Designing a minibinder against a polyketide cyclase

The target is a polyketide cyclase from Propionibacteriaceae, possibly just one domain of it.

Target sequence: MTTETTEQLATTRTITASAEDIFAVLADPGQHGAIDGTGWVGAQRSAGTLHAVGDVFEMDMYHVNAGGAYVMRNQVIALDRPRTIGWLPIGQGPDGQWAPGGWIWRYDLEPVEGGTQVTLTYDWSQVPQFLRDQIPFPPFPISHLENSLANLERLVTR

Starting binder sequence: NEEKDDAIWALFYALMNILIFAYFYIENGSDDPEVIKRLIKRLEKYVKIVEKLIEKSDGEKRPVLKKILNNLKKLLDYFVEKLEKIEEER

Structure prediction before any mutation:
Amino acid sequence: MTTETTEQLATTRTITASAEDIFAVLADPGQHGAIDGTGWVGAQRSAGTLHAVGDVFEMDMYHVNAGGAYVMRNQVIALDRPRTIGWLPIGQGPDGQWAPGGWIWRYDLEPVEGGTQVTLTYDWSQVPQFLRDQIPFPPFPISHLENSLANLERLVTR
Amino acid sequence: NEEKDDAIWALFYALMNILIFAYFYIENGSDDPEVIKRLIKRLEKYVKIVEKLIEKSDGEKRPVLKKILNNLKKLLDYFVEKLEKIEEER
Repeated sequence: MTTETTEQLATTRTITASAEDIFAVLADPGQHGAIDGTGWVGAQRSAGTLHAVGDVFEMDMYHVNAGGAYVMRNQVIALDRPRTIGWLPIGQGPDGQWAPGGWIWRYDLEPVEGGTQVTLTYDWSQVPQFLRDQIPFPPFPISHLENSLANLERLVTR
Repeated sequence: NEEKDDAIWALFYALMNILIFAYFYIENGSDDPEVIKRLIKRLEKYVKIVEKLIEKSDGEKRPVLKKILNNLKKLLDYFVEKLEKIEEER
């Protein structure tokens, strides 16, 4: 609807599952590789599910076009069970330092007739201007978000 | 097949990380020559990866990949010059 104001990309899918069941999958980082669907998102490095803002989860990542293995850390920045969960990705540099880029992922779940309306948002409004000047944001098409919601649906309806 | 499109998005995820660290070091002024050398090495690796992807890509994806390549080369030049300046002061 409002496409010109907020520096975000979003898509919505109605999934035939309860908001609680969908939220439980999203709050379990061990299942994030299946949502991504590429095989590049590996195992969760620390066991556990997400319960509160400030929780941190780390994922092993691998792809030859990514230069091999790396670690992605994510900090939960929004959590309101079973309606909302969102996180801020944080990269690990060559000396072990962690730095956020400022983009966030956010899921919003609204119960509707016959299921749950799930909105996935990628928001880059807080990305520093020098980075936005150097690469195109968003760096991927809307189909990336659409595929994640389709994978989420497959996961929760099986 | 579906995996070819995902190869480019895997590159984008990794590039965002390396670009964040490159600009983090620009902003914070860390002048450790060993960290800068490792960053240069990573940038050179990504330049080669992007060059190969350009070679394999169709016309639709090629302009985006070329812009990314240009940006990586600018960052590489910056850090090479920064390293030379640090070593010159010895």

Every structure and outcome described here comes from a model's prediction, not from an experiment.

The first design mutates the binder's Arg38 to His, which is predicted to leave binding about the same. Arg38, on helix 2, only grazes the target's Pro94 and Asp95, so there may be little to lose. The histidine variant cannot be placed reliably, and the starting design remains the baseline.

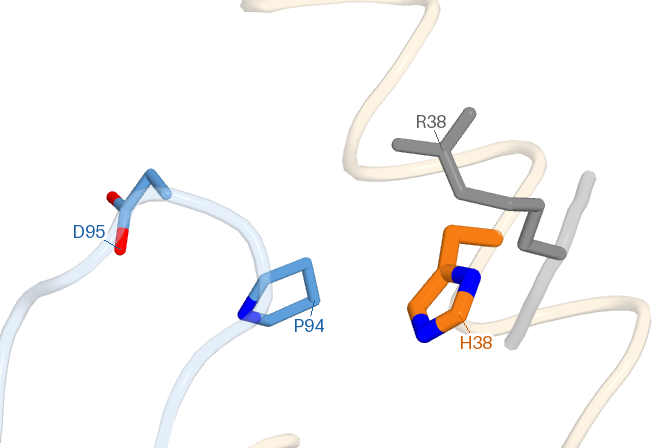
Arg38 to His near Pro94 and Asp95, with the old side chain in gray, the new one in orange and target residues in blue. In every panel, a dashed line is a polar contact in that particular model; only those that persist from model to model count as bonds in the text.

Mutating Phe12 to Met and Ala14 to Met, both on helix 1, is predicted to impair binding. In the baseline, Phe12 rests on the target's Pro139 and Ala14 on its Ala66. A long methionine could crowd alanine's spot, but the modelled pose is uncertain and neither mutation can be blamed alone.

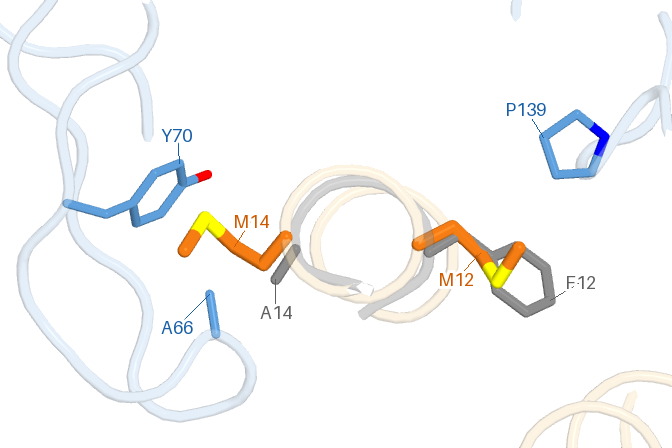
Phe12 to Met and Ala14 to Met, with the target's Ala66, Tyr70 and Pro139.

Arg38 to Lys is predicted to be tolerated, with no real gain. Lysine keeps the positive charge near the target's Asp95, though its pose is unresolved. Since histidine fares similarly, that charge seems to matter little, and arginine stays.

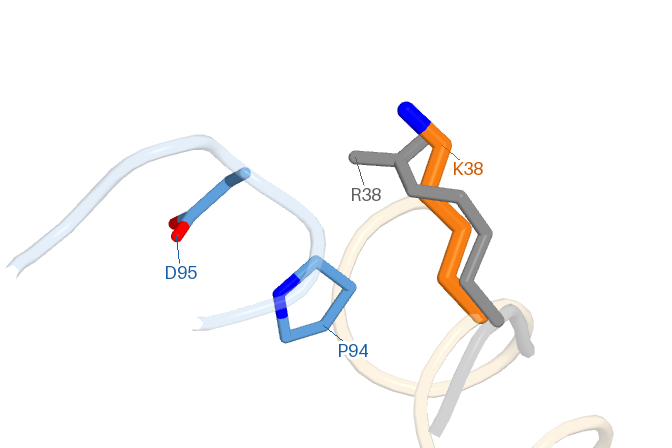
Arg38 to Lys, laid onto the earlier design's pose, near the target's Pro94 and Asp95.

On helix 3, Asn71 to Lys is predicted to be damaging. The asparagine lies against the target's Gln134 and hydrogen bonds to its backbone. No dependable pose emerges for lysine, which may be too long and flexible to replace that short amide.

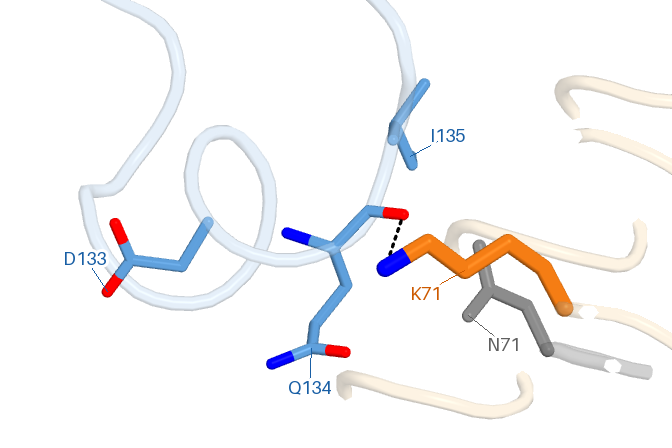
Asn71 to Lys beside the target's Asp133, Gln134 and Ile135.

Leu19 to Lys is predicted to impair binding. This helix 1 leucine meets the target's Leu131 and Ile135. The variant's placement is uncertain, but putting a charge against those hydrophobic side chains is probably costly.

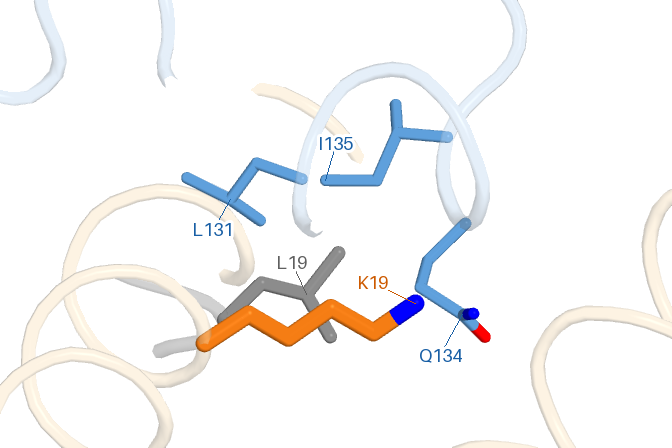
Leu19 to Lys with the target's Leu131, Gln134 and Ile135.

Pairing Phe12 to Thr with Leu53 to Phe is predicted to make little difference. Thr12 keeps contact with the target's Pro139 and adds Ile135, while Phe53, on helix 2, leans on the target's Asn65, which leucine only brushed. The binder's Arg38 settles onto Pro94, but its Tyr13 loses a hydrogen bond to His144 and its Ile49 leaves Asn65. Gains and losses may cancel, and neither mutation is kept.

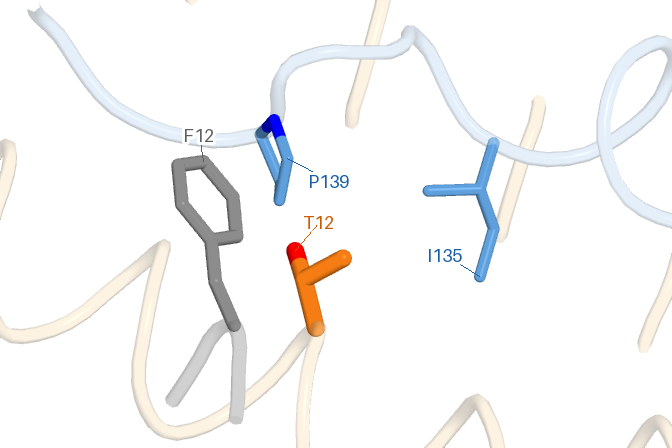
Phe12 to Thr beside the target's Ile135 and Pro139.

For Tyr25 to Pro, the prediction is impaired binding. The tyrosine, on helix 1, hydrogen bonds to the target's Asp95. Proline cannot donate that bond and tends to disrupt helices, which are plausible causes, although the model finds no trustworthy pose.

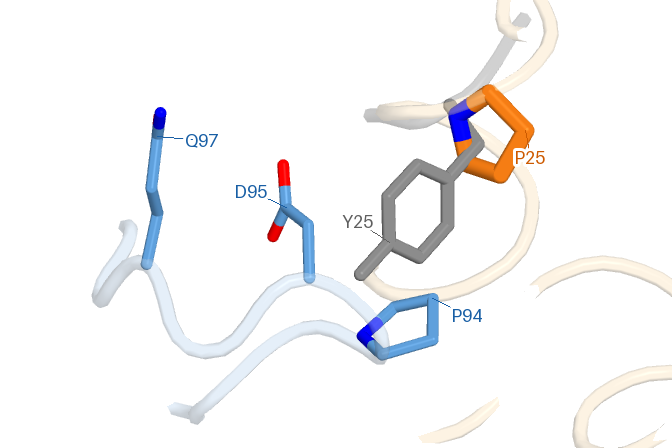
Tyr25 to Pro near the target's Pro94, Asp95 and Gln97.

Trp9 to Ser together with Leu19 to Phe, both on helix 1, is predicted to improve binding. The tryptophan lay across the target's Pro139, Phe140 and Pro141, whereas the serine sits against its Trp40. Phe19 keeps leucine's contacts with Leu131 and Ile135 and also reaches Gln134, though the binder's Tyr13 loses its bond to His144. Less bulk at one site and a broader hydrophobic face at the other may seat the helix better, but their effects cannot be separated. Both enter the baseline.

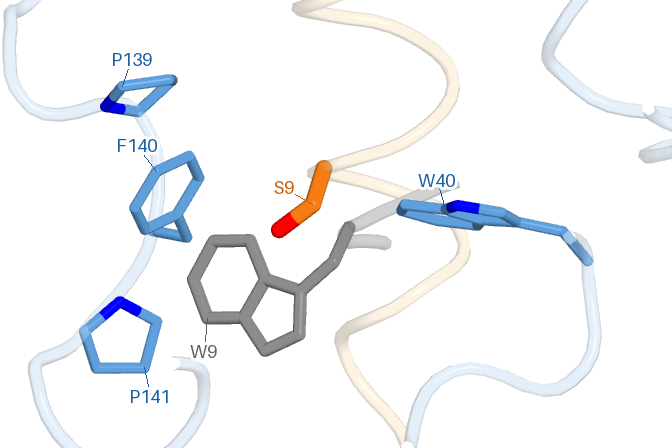
Trp9 to Ser with the target's Trp40, Pro139, Phe140 and Pro141.

Asp6 to Asn, early in helix 1, is predicted to be advantageous and is carried forward. The side chain shifts from the target's Trp40 to its Thr38. New hydrogen bonds join the binder's Glu2 to Asn147 and its Ala7 backbone to Asn65, while its Asn71 loses the bond to the Gln134 backbone. A neutral amide may be easier to tuck against this loop than a charged carboxylate.

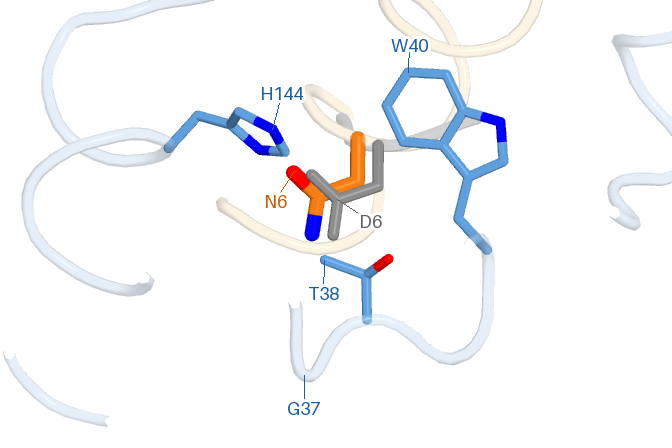
Asp6 to Asn among the target's Gly37, Thr38, Trp40 and His144.

Mutating Asn17 to Ser, midway along helix 1, is predicted to be damaging. Both residues touch the target's Gly91, but only asparagine hydrogen bonds to the Gln92 backbone, so serine is probably too short. Contacts also shuffle along the helix, and the new bonds from the binder's Glu2 and Ala7 disappear.

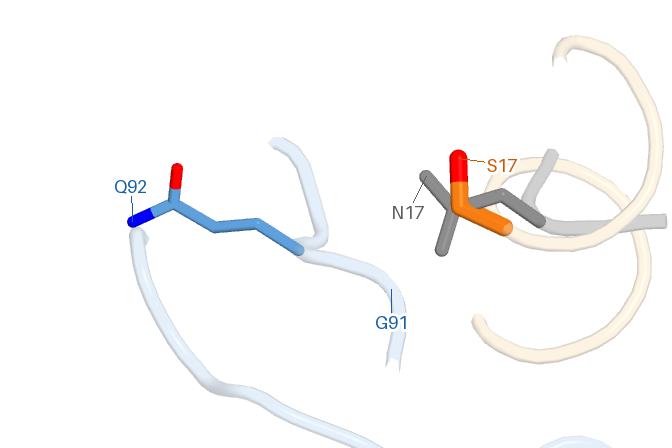
Asn17 to Ser beside the target's Gly91 and Gln92.

Tyr46 to Trp, on helix 2, is predicted to impair binding. Tyrosine rests on the target's Ala66 and hydrogen bonds to its backbone. Tryptophan touches both Asn65 and Ala66 but lacks that bond, and the binder's Glu2 lets go of Asn147. Extra surface apparently cannot replace a well-placed hydroxyl.

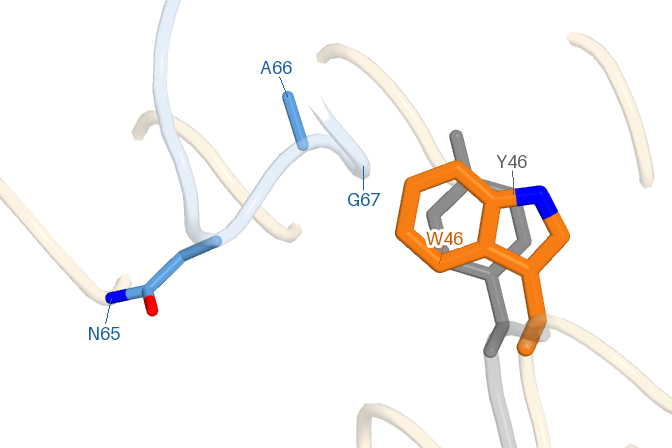
Tyr46 to Trp with the target's Asn65, Ala66 and Gly67.

Tyr25 to Arg is predicted to be damaging. In this baseline the tyrosine lies against the target's Pro94 and Asp95 and hydrogen bonds to the latter. Arginine forms a salt bridge with Asp95 but gives up the packing, and the binder's Tyr13 loses touch with Met72. Taken with the proline result, this suggests the ring offers something that charge pairing does not.

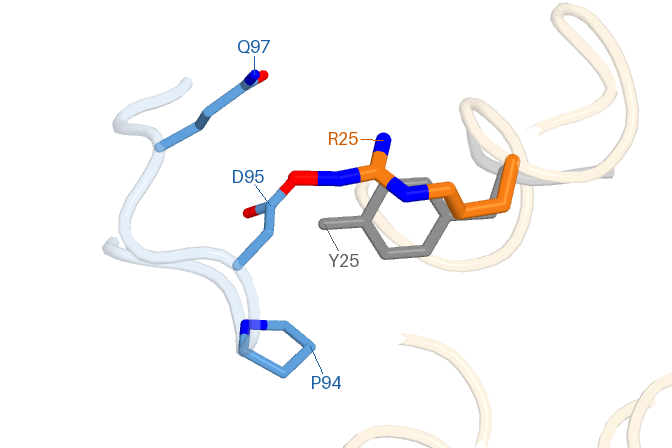
Tyr25 to Arg near the target's Pro94, Asp95 and Gln97.

With Phe21 to His, on helix 1, binding is predicted to improve. Phenylalanine spreads over the target's Gly91 to Pro94 and Gln97 to Ala99. Histidine still fits against Gln92, Gly93, Trp98 and Ala99, and adds hydrogen bonds to the backbones of Gly91 and Gly93. A polar ring likely suits this exposed backbone better. The binder's Ile18 gains contact with Pro94, while its Tyr13, Tyr23 and Tyr25 shed some packing. His21 joins the baseline.

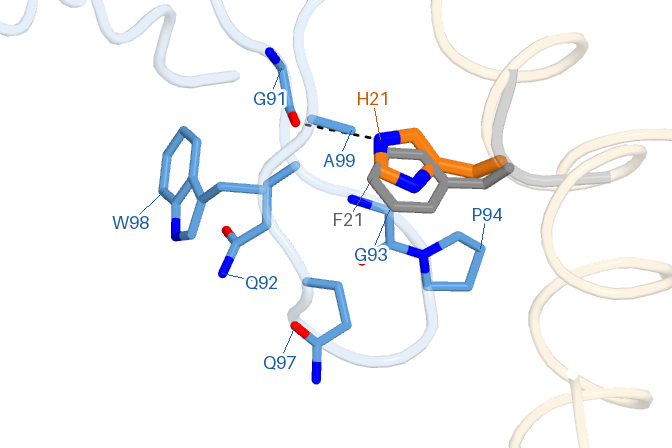
Phe21 to His with the target's Gly91 to Pro94 and Gln97 to Ala99.

The combination of Met16 to Phe and Leu53 to Phe is predicted to impair binding. Met16, on helix 1, nestles among the target's Trp103, Leu131, Ile135, Phe137 and Pro139. Phenylalanine keeps Trp103 and Leu131 but trades the rest for Met72, Gly91 and Gly101. Position 53 touches Asn65 either way, and the binder's Ile18 leaves Pro94 as its Tyr23 regains Gln134. The rigid ring at 16 may fit the pocket poorly, though this pair does not isolate it.

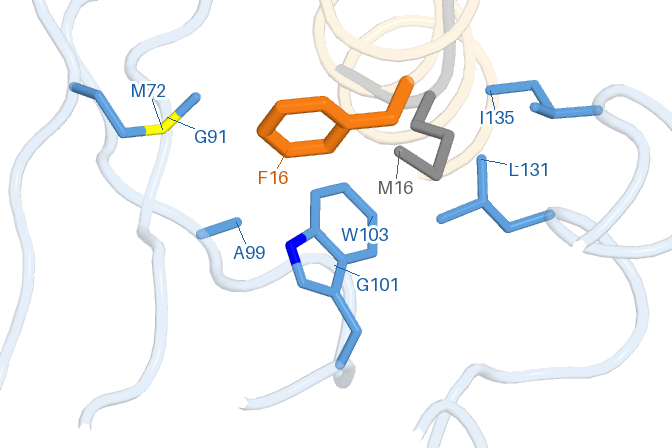
Met16 to Phe among the target's Met72, Gly91, Trp103, Leu131 and Ile135.

Tyr46 to Lys is predicted to be damaging. Lysine hardly reaches the target's Ala66 and makes no bond to its backbone, and the binder's Ile18 slips off Pro94. Tryptophan also lost the backbone bond, which points to it as the likely value of tyrosine here.

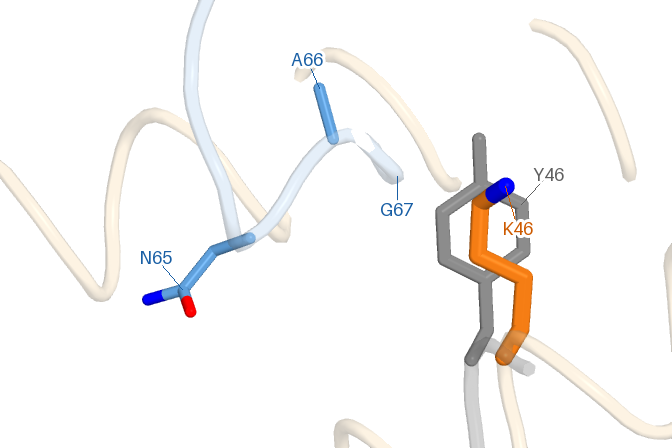
Tyr46 to Lys with the target's Asn65, Ala66 and Gly67.

On helix 2, Leu39 to Phe is predicted to be advantageous. Leucine touches the target's Pro94, while phenylalanine covers Asp95 as well. Aromatic rings pack well against proline, which may outweigh the binder's Phe19 losing contact with Leu131. This becomes the baseline.

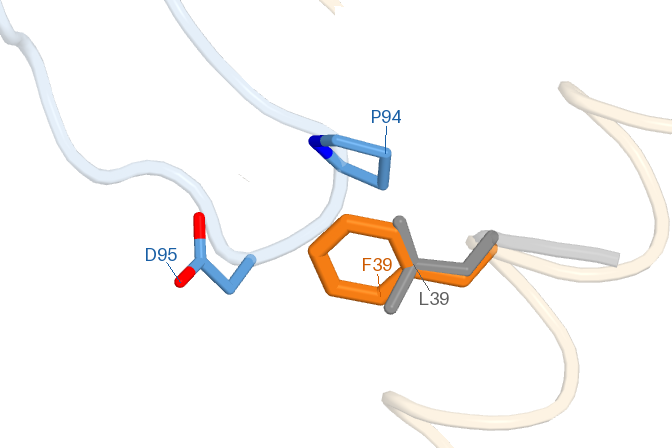
Leu39 to Phe beside the target's Pro94 and Asp95.

Leu53 to Ala is predicted to improve binding and is kept. Leucine rested on the target's Asn65, and alanine makes no lasting contact, so local contacts do not explain the gain. Elsewhere, the binder's Asn6 now lies against Trp40 and hydrogen bonds to it and to the Thr38 backbone. Removing bulk may let the helices settle differently.

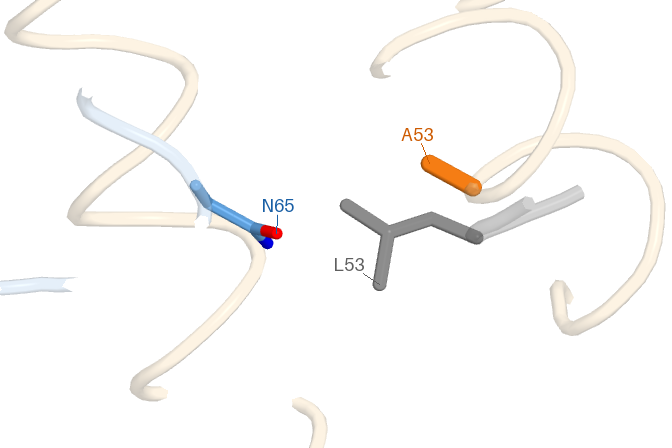
Leu53 to Ala near the target's Asn65.

Phe12 to Tyr is predicted to be neutral for binding. Both rings lie against the target's Ile135, Pro136 and Pro139, and the added hydroxyl finds no partner on the target. The baseline keeps phenylalanine.

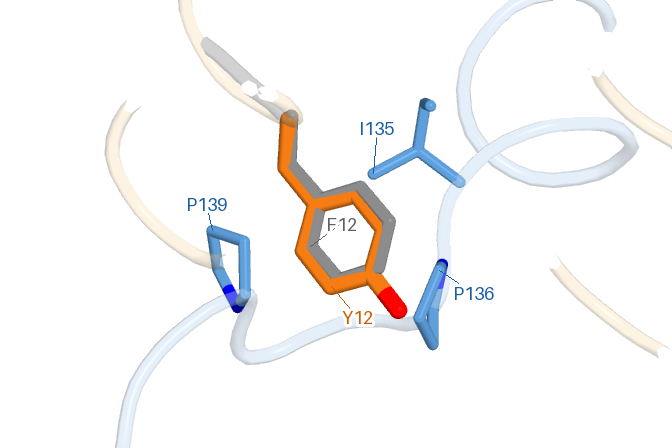
Phe12 to Tyr with the target's Ile135, Pro136 and Pro139.

The best design carries Asp6 to Asn, Trp9 to Ser, Leu19 to Phe, Phe21 to His, Leu39 to Phe and Leu53 to Ala. It is predicted to bind far better than the start, with a confidently modelled interface.

Final binder sequence: NEEKDNAISALFYALMNIFIHAYFYIENGSDDPEVIKRFIKRLEKYVKIVEKAIEKSDGEKRPVLKKILNNLKKLLDYFVEKLEKIEEER

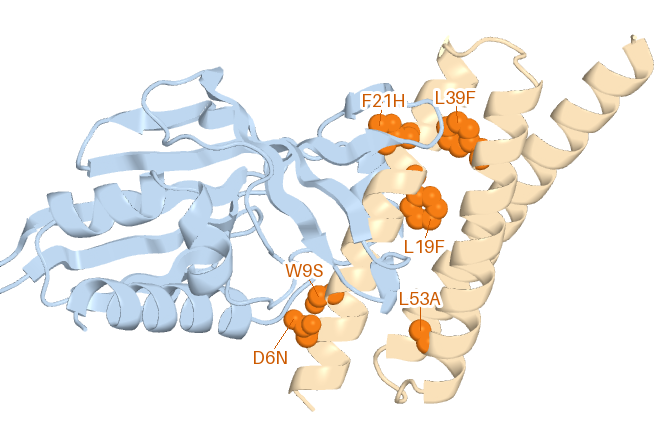
The whole final complex, with the target in pale blue, the binder in pale orange and side chains that differ from the start as orange spheres.

The predictions favor a binder whose first helix carries most of the interface, with hydrophobic side chains facing the target's Trp103, Leu131, Ile135 and Pro139. The binder's Met16 sits at the center of that patch, flanked by Tyr13, Ile20 and a ring at 12, where Phe and Tyr do equally well. Position 19 suits a hydrophobic residue, and Phe there was favored in combination with a small Ser at 9.

Around this core, the predictions favor neutral hydrogen bonders that reach the target's backbone: the binder's Asn6 at Thr38, Asn17 at Gln92, His21 at Gly91 and Gly93, and Tyr46 at Ala66. Asn71 is preferred beside the target's Gln134, and Phe39 over its Pro94 and Asp95. Position 53 does best small, while 38 accepts Arg, His or Lys.

The predictions disfavor lysine at binder positions 19, 46 and 71, serine at 17 and tryptophan at 46. They also argue against proline or arginine at 25, even though Tyr25 is not among the final design's contacts. Added bulk at 14 or 16 is suspect, but was tried only alongside other mutations.